Engineer: The target is a DUF2508 family protein from Tepidanaerobacter, possibly a single domain of it: MLEQKICGHRRHHNRSAEMNILELQEALEHAREQLFQAEIKLDHTTDKELIDAAIYEQKSWEERYNFYLRKLREAFKKATTCGGG

The starting nanobody, numbered sequentially along its chain, is: QVQLVEYGGGSVQAGGYLRLSCVASGSTSSIILTGWYRQAPGKERELVASIFDNGDTDYADSVKGRFTISRDNAKNTVYLQMNSLKPEDTAVYYCAAVALGSDEPIYWGQGTQVTVSS

Computed backbone of the complex, before any changes:
């Protein structure tokens, strides 16, 4: 019996930890939330040491965000097109 | 939920230019990646250019130096400036976007035809 294909996704074709677009969206969303929290700390903190800590945290999440964006770029290139037609 | 509409397609002579627009509506602040794909008759859809929320851009080798993708956040619009057009650029061009907080992997526009005659 042929199963209906789910548009836009291959499950796992090869092993390794390749993330699909939905997983990358979740990781990027989380990273963006953390960047927003770090920005809030910078806006509401006057202590120099706490400001420095928030800056390092922001840079850490920026690098993670950019990493997932690069992975999204790769996944986006592989996306299958699934129109309604 | 995001909706995308393409504008600016048409017919031009080889060596000409066109500018495509992709106007987004709905939850547009959640869009982190917008790209242009194209599909010629009998061929697979291919990514032509993309622009990310951090400002990075990416181009297919076949269009580098001729096409430029750009974004105007105030208008929720992504542009594709296509210069030095060739008959090989003839295709339906589709805008596509990835948005955070969505259970849709990719949103697609309906496409706009670009025809380049020699």
């Amino acid at each position: 019996m042929l199963e209906q294909k789910i548009c836009g996704h291959r499950r796992h074709h090869n092993r390794s930890a390749e993330m699909n677009i939905l997983e990358l969206q979740e990781a990027l969303e989380h990273a963006r939330e953390q960047l927003f929290q770090a920005e809030i700390k910078l806006d509401h903190t006057t202590d120099k040491e706490l400001i420095d800590a928030a800056i390092y945290e922001q840079k850490s999440w920026e690098e993670r965000y950019n990493f997932y964006l690069r992975k999204l770029r790769e996944a986006f290139k592989k996306a299958t097109t699934c129109g309604g037609g | 939920q995001v909706q995308l509409v393409e504008y600016g397609g048409g017919s031009v002579q080889a060596g000409g230019y066109l500018r495509l627009s992709c106007v987004a509506s709905g939850s547009t602040s959640s869009i982190i990646l917008t790209g242009w794909y194209r599909q010629a008759p009998g061929k697979e859809r291919e990514l032509v250019a993309s622009i990310f929320d951090n400002g990075d851009t990416d181009y297919a080798d076949s269009v580098k130096g001729r096409f430029t993708i750009s974004r105007d956040n105030a208008k929720n619009t992504v542009y594709l400036q296509m210069n030095s057009l060739k008959p090989e650029d003839t295709a339906v061009y589709y805008c596509a976007a990835v948005a955070l907080g969505s259970d849709e992997p990719i949103y697609w526009g309906q496409g706009t035809q670009v025809t380049v005659s020699s």

Analyst: All structures and binding effects here are model predictions, and experiments might show something different.

Engineer: What happens with tryptophan in place of Ile32, in the binder's CDR1?

Analyst: This candidate is a far poorer predicted binder. Ile32 rests against the target's Leu72, whereas the mutant has no reliable placement. The large ring may not fit with the rest of the binder as it stands. The starting design remains the template.

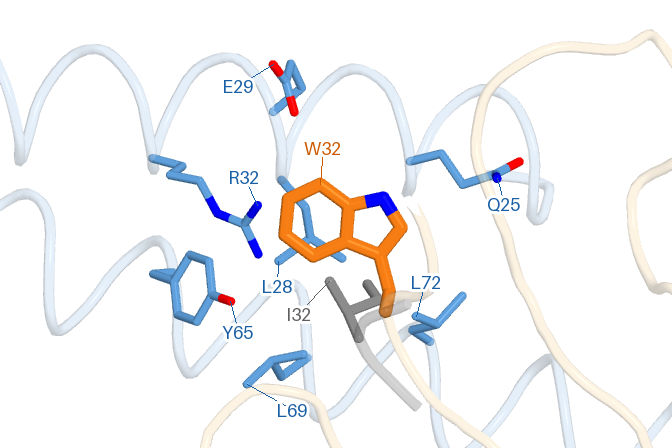
Tryptophan in place of Ile32 near target Tyr65, Leu69 and Leu72, with the old side chain gray, the new one orange and target residues blue. The close-ups each come from a single predicted structure, whose polar contacts are dashed; only those that persist from model to model count as bonds in the text.

Engineer: And next door, isoleucine in place of Leu33?

Analyst: That is predicted to be harmless, but no better, so it isn't kept. Both isomers lie against target Leu72 and Phe76, and seem to suit this hydrophobic patch equally. Binder Ser50 picks up Phe76, while Val98 lets go of Leu72.

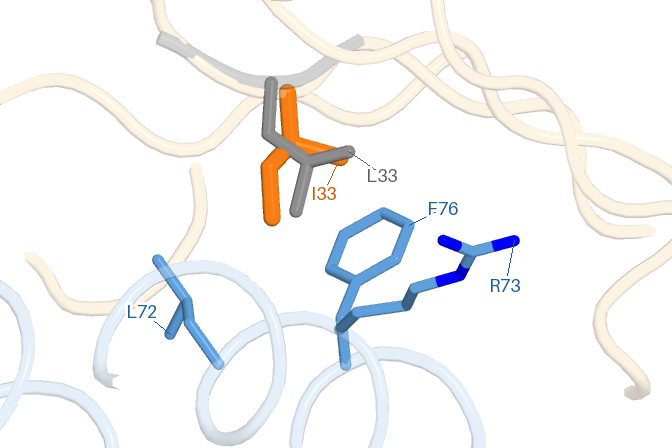
Isoleucine in place of Leu33, with target Leu72, Arg73 and Phe76.

Engineer: What about asparagine in place of Ser102, in CDR3?

Analyst: The modelled interface deteriorates. Either side chain only grazes target Leu22 and Gln25, so the contacts don't explain the decline.

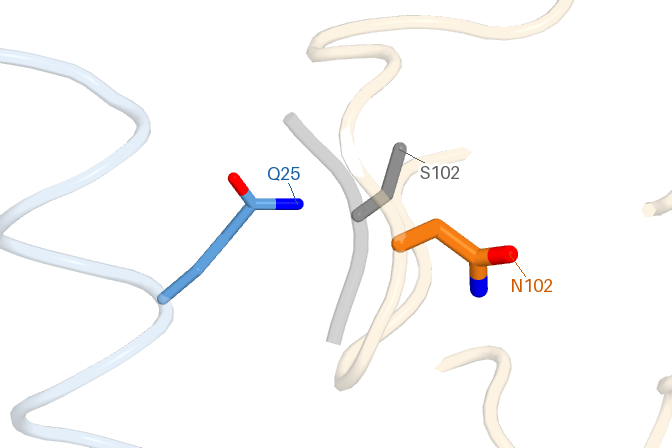
Asparagine in place of Ser102, with target Gln25.

Engineer: Suppose tryptophan in place of Ile32 comes with leucine in place of Phe52, in CDR2?

Analyst: The pair makes a better predicted binder and becomes the template. The binder shifts, and Trp32 reaches beyond target Leu72 to Gln25, Leu28, Glu29, Arg32, Tyr65 and Leu69. Leu52 keeps phenylalanine's contacts with target Leu69 and Arg73 and adds Arg70. Binder Tyr37 moves its hydrogen bond from the target's Phe76 backbone to Thr80.

Since tryptophan alone fares badly, the smaller leucine probably lets the binder settle where the broad ring fits. Leucine's effect without tryptophan is untested.

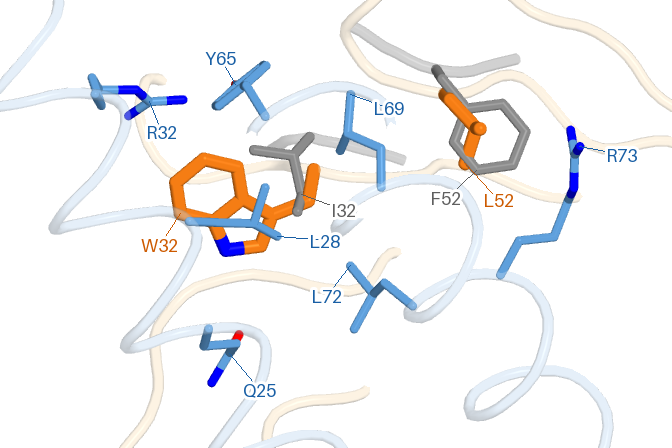
Tryptophan in place of Ile32 and leucine in place of Phe52, with target Gln25, Tyr65, Leu69, Leu72 and Arg73.

Engineer: How does glycine in place of Ser29, in CDR1, fare?

Analyst: The modelled interface is essentially unchanged, and the template keeps serine. The hydrogen bond to target Arg32 comes from this residue's backbone, which glycine also supplies.

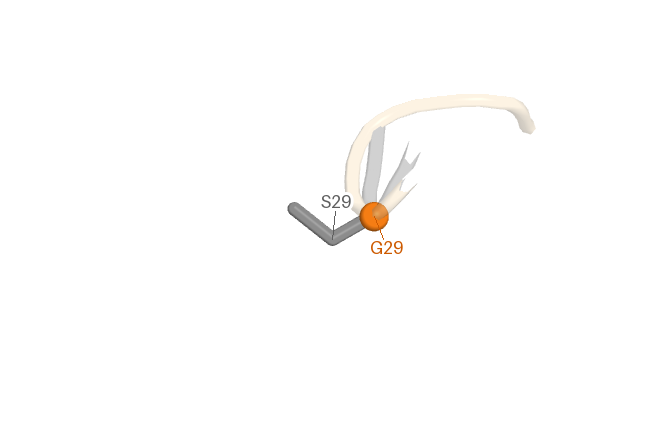
Glycine in place of Ser29, with no target residue near enough to draw.

Engineer: In CDR3, what about aspartate in place of Ala96 with isoleucine in place of Leu100?

Analyst: Together they are predicted to be very harmful. In the template, Ala96 touches target Phe76, while Leu100 lies against target Glu29 and hydrogen-bonds to Gln25 through its backbone. The candidate has no dependable bound arrangement. Burying a charge beside an aromatic ring could be costly, but neither mutation is tested alone.

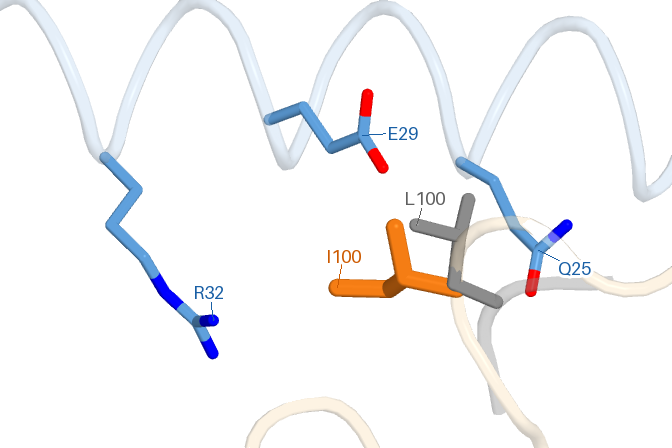
Isoleucine in place of Leu100, overlaid on the template's pose, with target Gln25, Glu29 and Arg32.

Engineer: And aspartate in place of Ser50, in CDR2?

Analyst: The modelled interface improves, and this becomes the template. Serine hardly reaches target Arg73, but aspartate sits against it and forms a salt bridge. Binder Asp56 also gains a backbone hydrogen bond to that arginine. Pairing a negative side chain with its positive charge likely explains the gain.

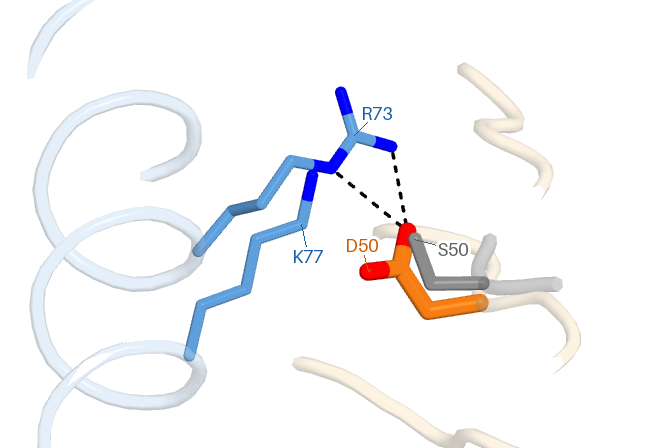
Aspartate in place of Ser50, with target Arg73 and Lys77.

Engineer: What does tyrosine in place of Leu52 do?

Analyst: It gives a much poorer predicted binder. Leucine nestles among target Leu69, Arg70 and Arg73, while with tyrosine the binder's position is uncertain. This echoes phenylalanine alongside Trp32, suggesting that a rigid aromatic ring is too bulky here.

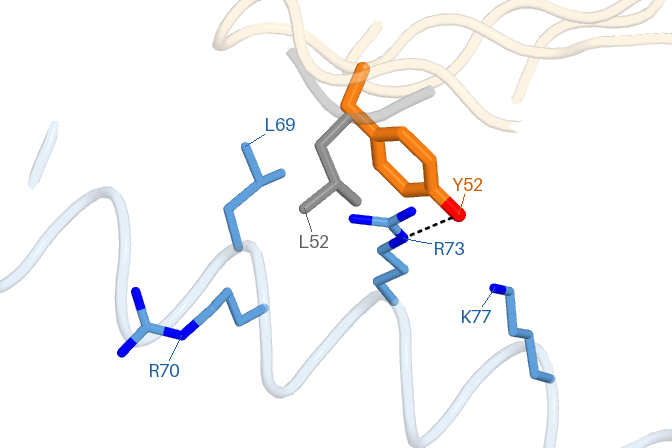
Tyrosine in place of Leu52, with target Leu69, Arg70, Arg73 and Lys77.

Engineer: How about methionine in place of both Leu33 and Leu100?

Analyst: Predicted binding stays about level, so the template stands. Met33 retains target Arg73 and Phe76 and adds Leu72. Met100 keeps the backbone bond to target Gln25 and the contact with Glu29. A flexible hydrophobic chain apparently does much the same job as leucine.

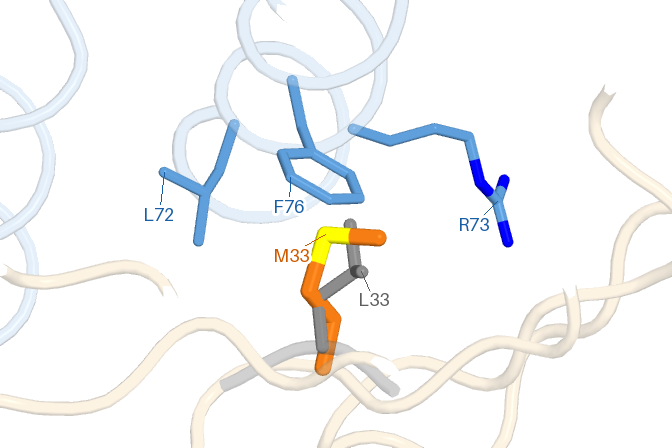
Methionine in place of Leu33, with target Leu72, Arg73 and Phe76.

Engineer: And threonine in place of Leu100?

Analyst: The mutation is predicted to be harmless, without a gain, and isn't carried forward. Threonine hydrogen-bonds to target Glu29, where leucine simply leans on it. Its backbone bond to target Gln25 disappears, but binder Ala99 gains one, so the exchanges may cancel.

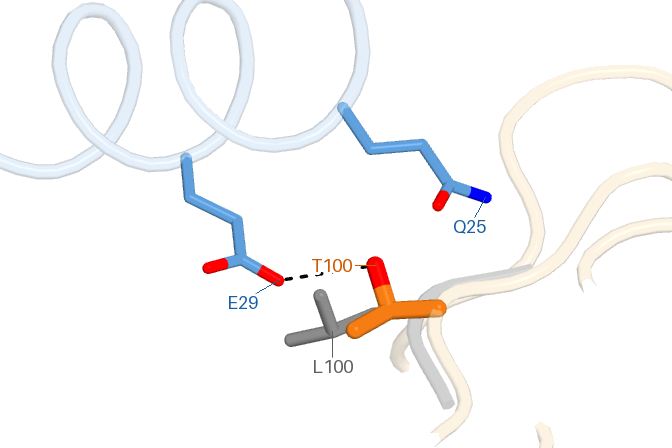
Threonine in place of Leu100, with target Gln25 and Glu29.

Engineer: What comes of valine in place of Trp32, plus leucine in place of Asp53 in CDR2?

Analyst: The result is a poorer predicted binder. Trp32 hydrogen-bonds to target Gln25 and spans a broad helical surface, whereas valine only brushes Tyr65, Leu69 and Leu72. Leucine cannot make Asp53's salt bridge to target Arg32 or its hydrogen bond to Tyr65. Either loss could matter, and this candidate doesn't separate them.

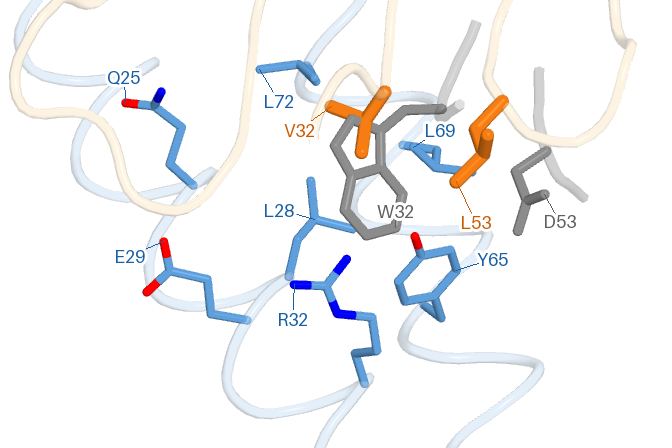
Valine in place of Trp32 and leucine in place of Asp53, with target Gln25, Arg32, Tyr65, Leu69 and Leu72.

Engineer: What about tyrosine in place of Asp50?

Analyst: The modelled interface deteriorates sharply. Aspartate pairs with target Arg73, and with tyrosine no convincing complex emerges. Lost charge is probably only part of the reason, since the small, neutral serine is tolerated here. The ring may also crowd the site.

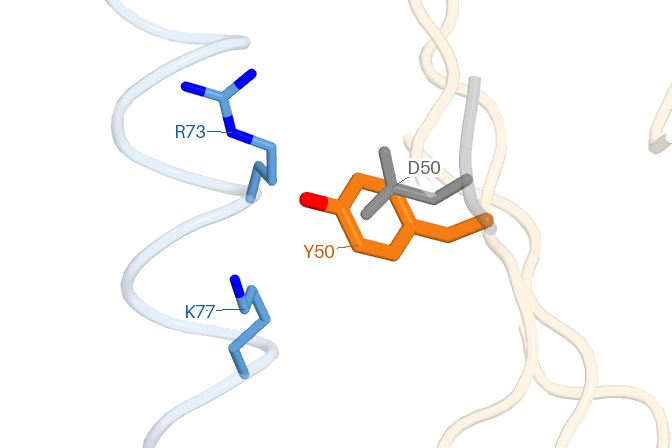
Tyrosine in place of Asp50, with target Arg73 and Lys77.

Engineer: And aspartate in place of Ser29 with glycine in place of Asp53?

Analyst: That combination is predicted to be strongly harmful. Asp29 preserves the backbone bond to target Arg32, but Gly53 gives up the links to Arg32 and Tyr65 and scarcely meets Leu69. Binder Asp56 also loses its salt bridge to target Arg73. The contacts point toward position 53, though an effect of Asp29 can't be excluded.

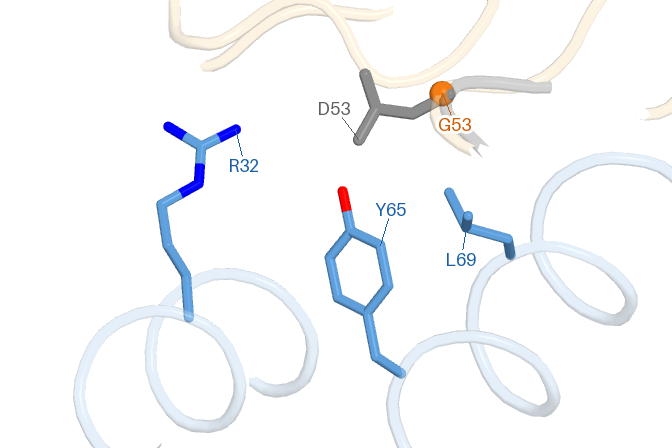
Glycine in place of Asp53, with target Arg32, Tyr65 and Leu69.

Engineer: What happens with alanine in place of both Ser30, in CDR1, and Leu52?

Analyst: This is a far poorer predicted binder. Position 30 has no lasting contact either way. Ala52 keeps target Leu69 but falls short of Arg70 and Arg73. Binder Trp32 also loses target Leu72, and binder Asn54 its hydrogen bond to Asn66. Too little bulk at 52 is the likelier cause, although the mutations aren't separated.

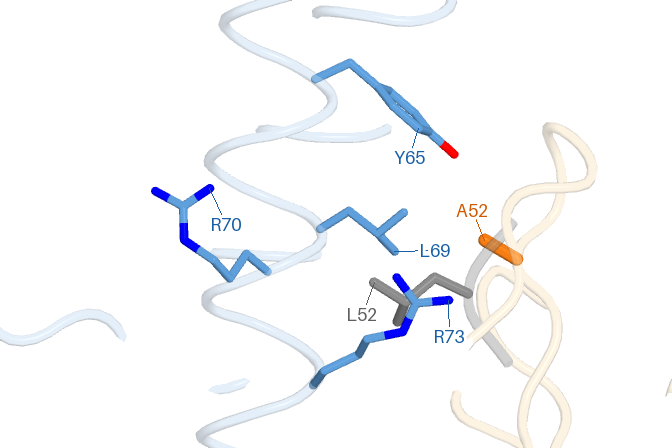
Alanine in place of Leu52, with target Tyr65, Leu69, Arg70 and Arg73.

Engineer: How about phenylalanine in place of Leu52, with alanine in place of Pro105 in CDR3?

Analyst: The modelled interface deteriorates greatly. The binder shifts, Phe52 misses target Arg70, and Trp32 no longer sits against target Gln25 or Leu72. Ala105 holds target Ile21 but loses proline's contact with Leu22. This fits a conflict between Phe52 and Trp32, but removing proline's rigid ring may contribute too.

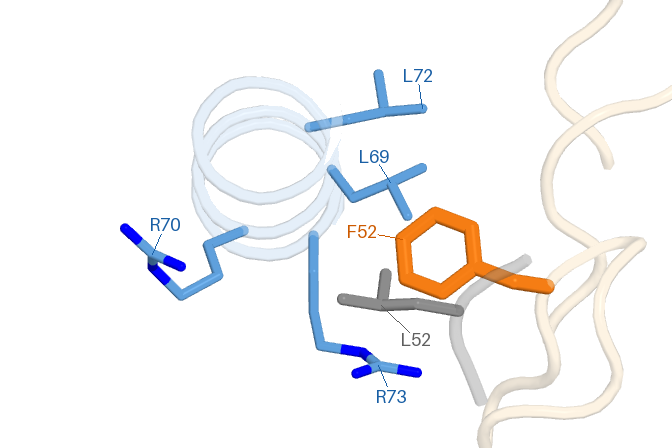
Phenylalanine in place of Leu52, with target Leu69, Arg70, Leu72 and Arg73.

Engineer: And arginine in place of Leu52?

Analyst: It is predicted to be very harmful. Leucine's fit against target Leu69, Arg70 and Arg73 gives way to a complex with no trustworthy arrangement. A long, positive side chain would plausibly be repelled by those arginines.

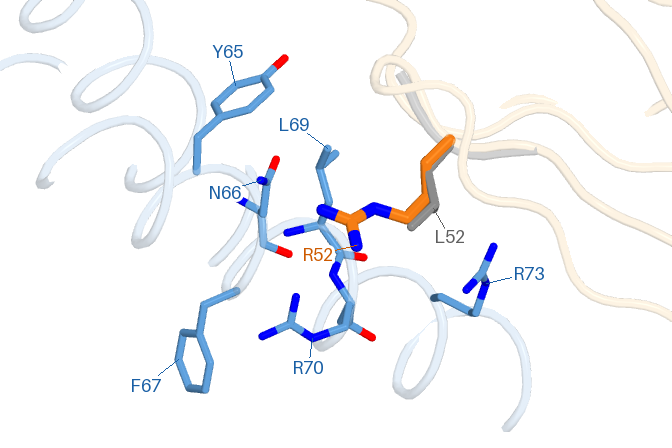
Arginine in place of Leu52, overlaid on the template's pose, with target Leu69, Arg70 and Arg73.

Engineer: Which design comes out best overall?

Analyst: The one with tryptophan in place of Ile32, aspartate in place of Ser50 and leucine in place of Phe52. It is a far better predicted binder than the start, with moderate confidence in its modelled interface. Its sequence is: QVQLVEYGGGSVQAGGYLRLSCVASGSTSSIWLTGWYRQAPGKERELVADILDNGDTDYADSVKGRFTISRDNAKNTVYLQMNSLKPEDTAVYYCAAVALGSDEPIYWGQGTQVTVSS

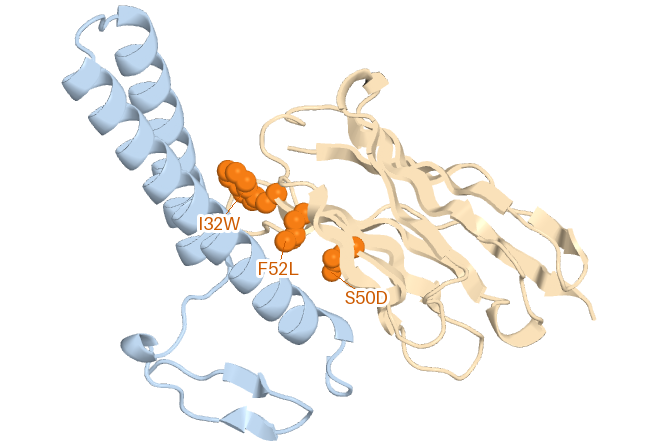
The whole final complex, with the target pale blue, the binder pale orange and the side chains that differ from the start as orange spheres.

Engineer: So what does this target want from a binder?

Analyst: The predictions favor hydrophobic packing across its helices, with acidic side chains facing its basic ones. Binder Trp32 covers the surface between target Gln25 and Leu72, best partnered by a medium-sized aliphatic leucine at 52. In CDR2, Asp50 and Asp56 pair with target Arg73, Asp53 with Arg32, and Asp58 with Lys77. Binder Leu33, Tyr37, Val98 and Ile106 surround target Phe76, and Pro105 covers target Ile21 and Leu22.

There is some latitude in the binder, for glycine at 29, similar hydrophobic residues at 33, and methionine or threonine at 100. The predictions disfavor an aromatic ring or arginine at 52 alongside Trp32, tyrosine at 50 and asparagine at 102. Less certainly, because the evidence comes from paired mutations, they argue against shrinking Trp32, Leu52 or Pro105, removing Asp53's charge, or putting a charge at 96 beside the target's Phe76.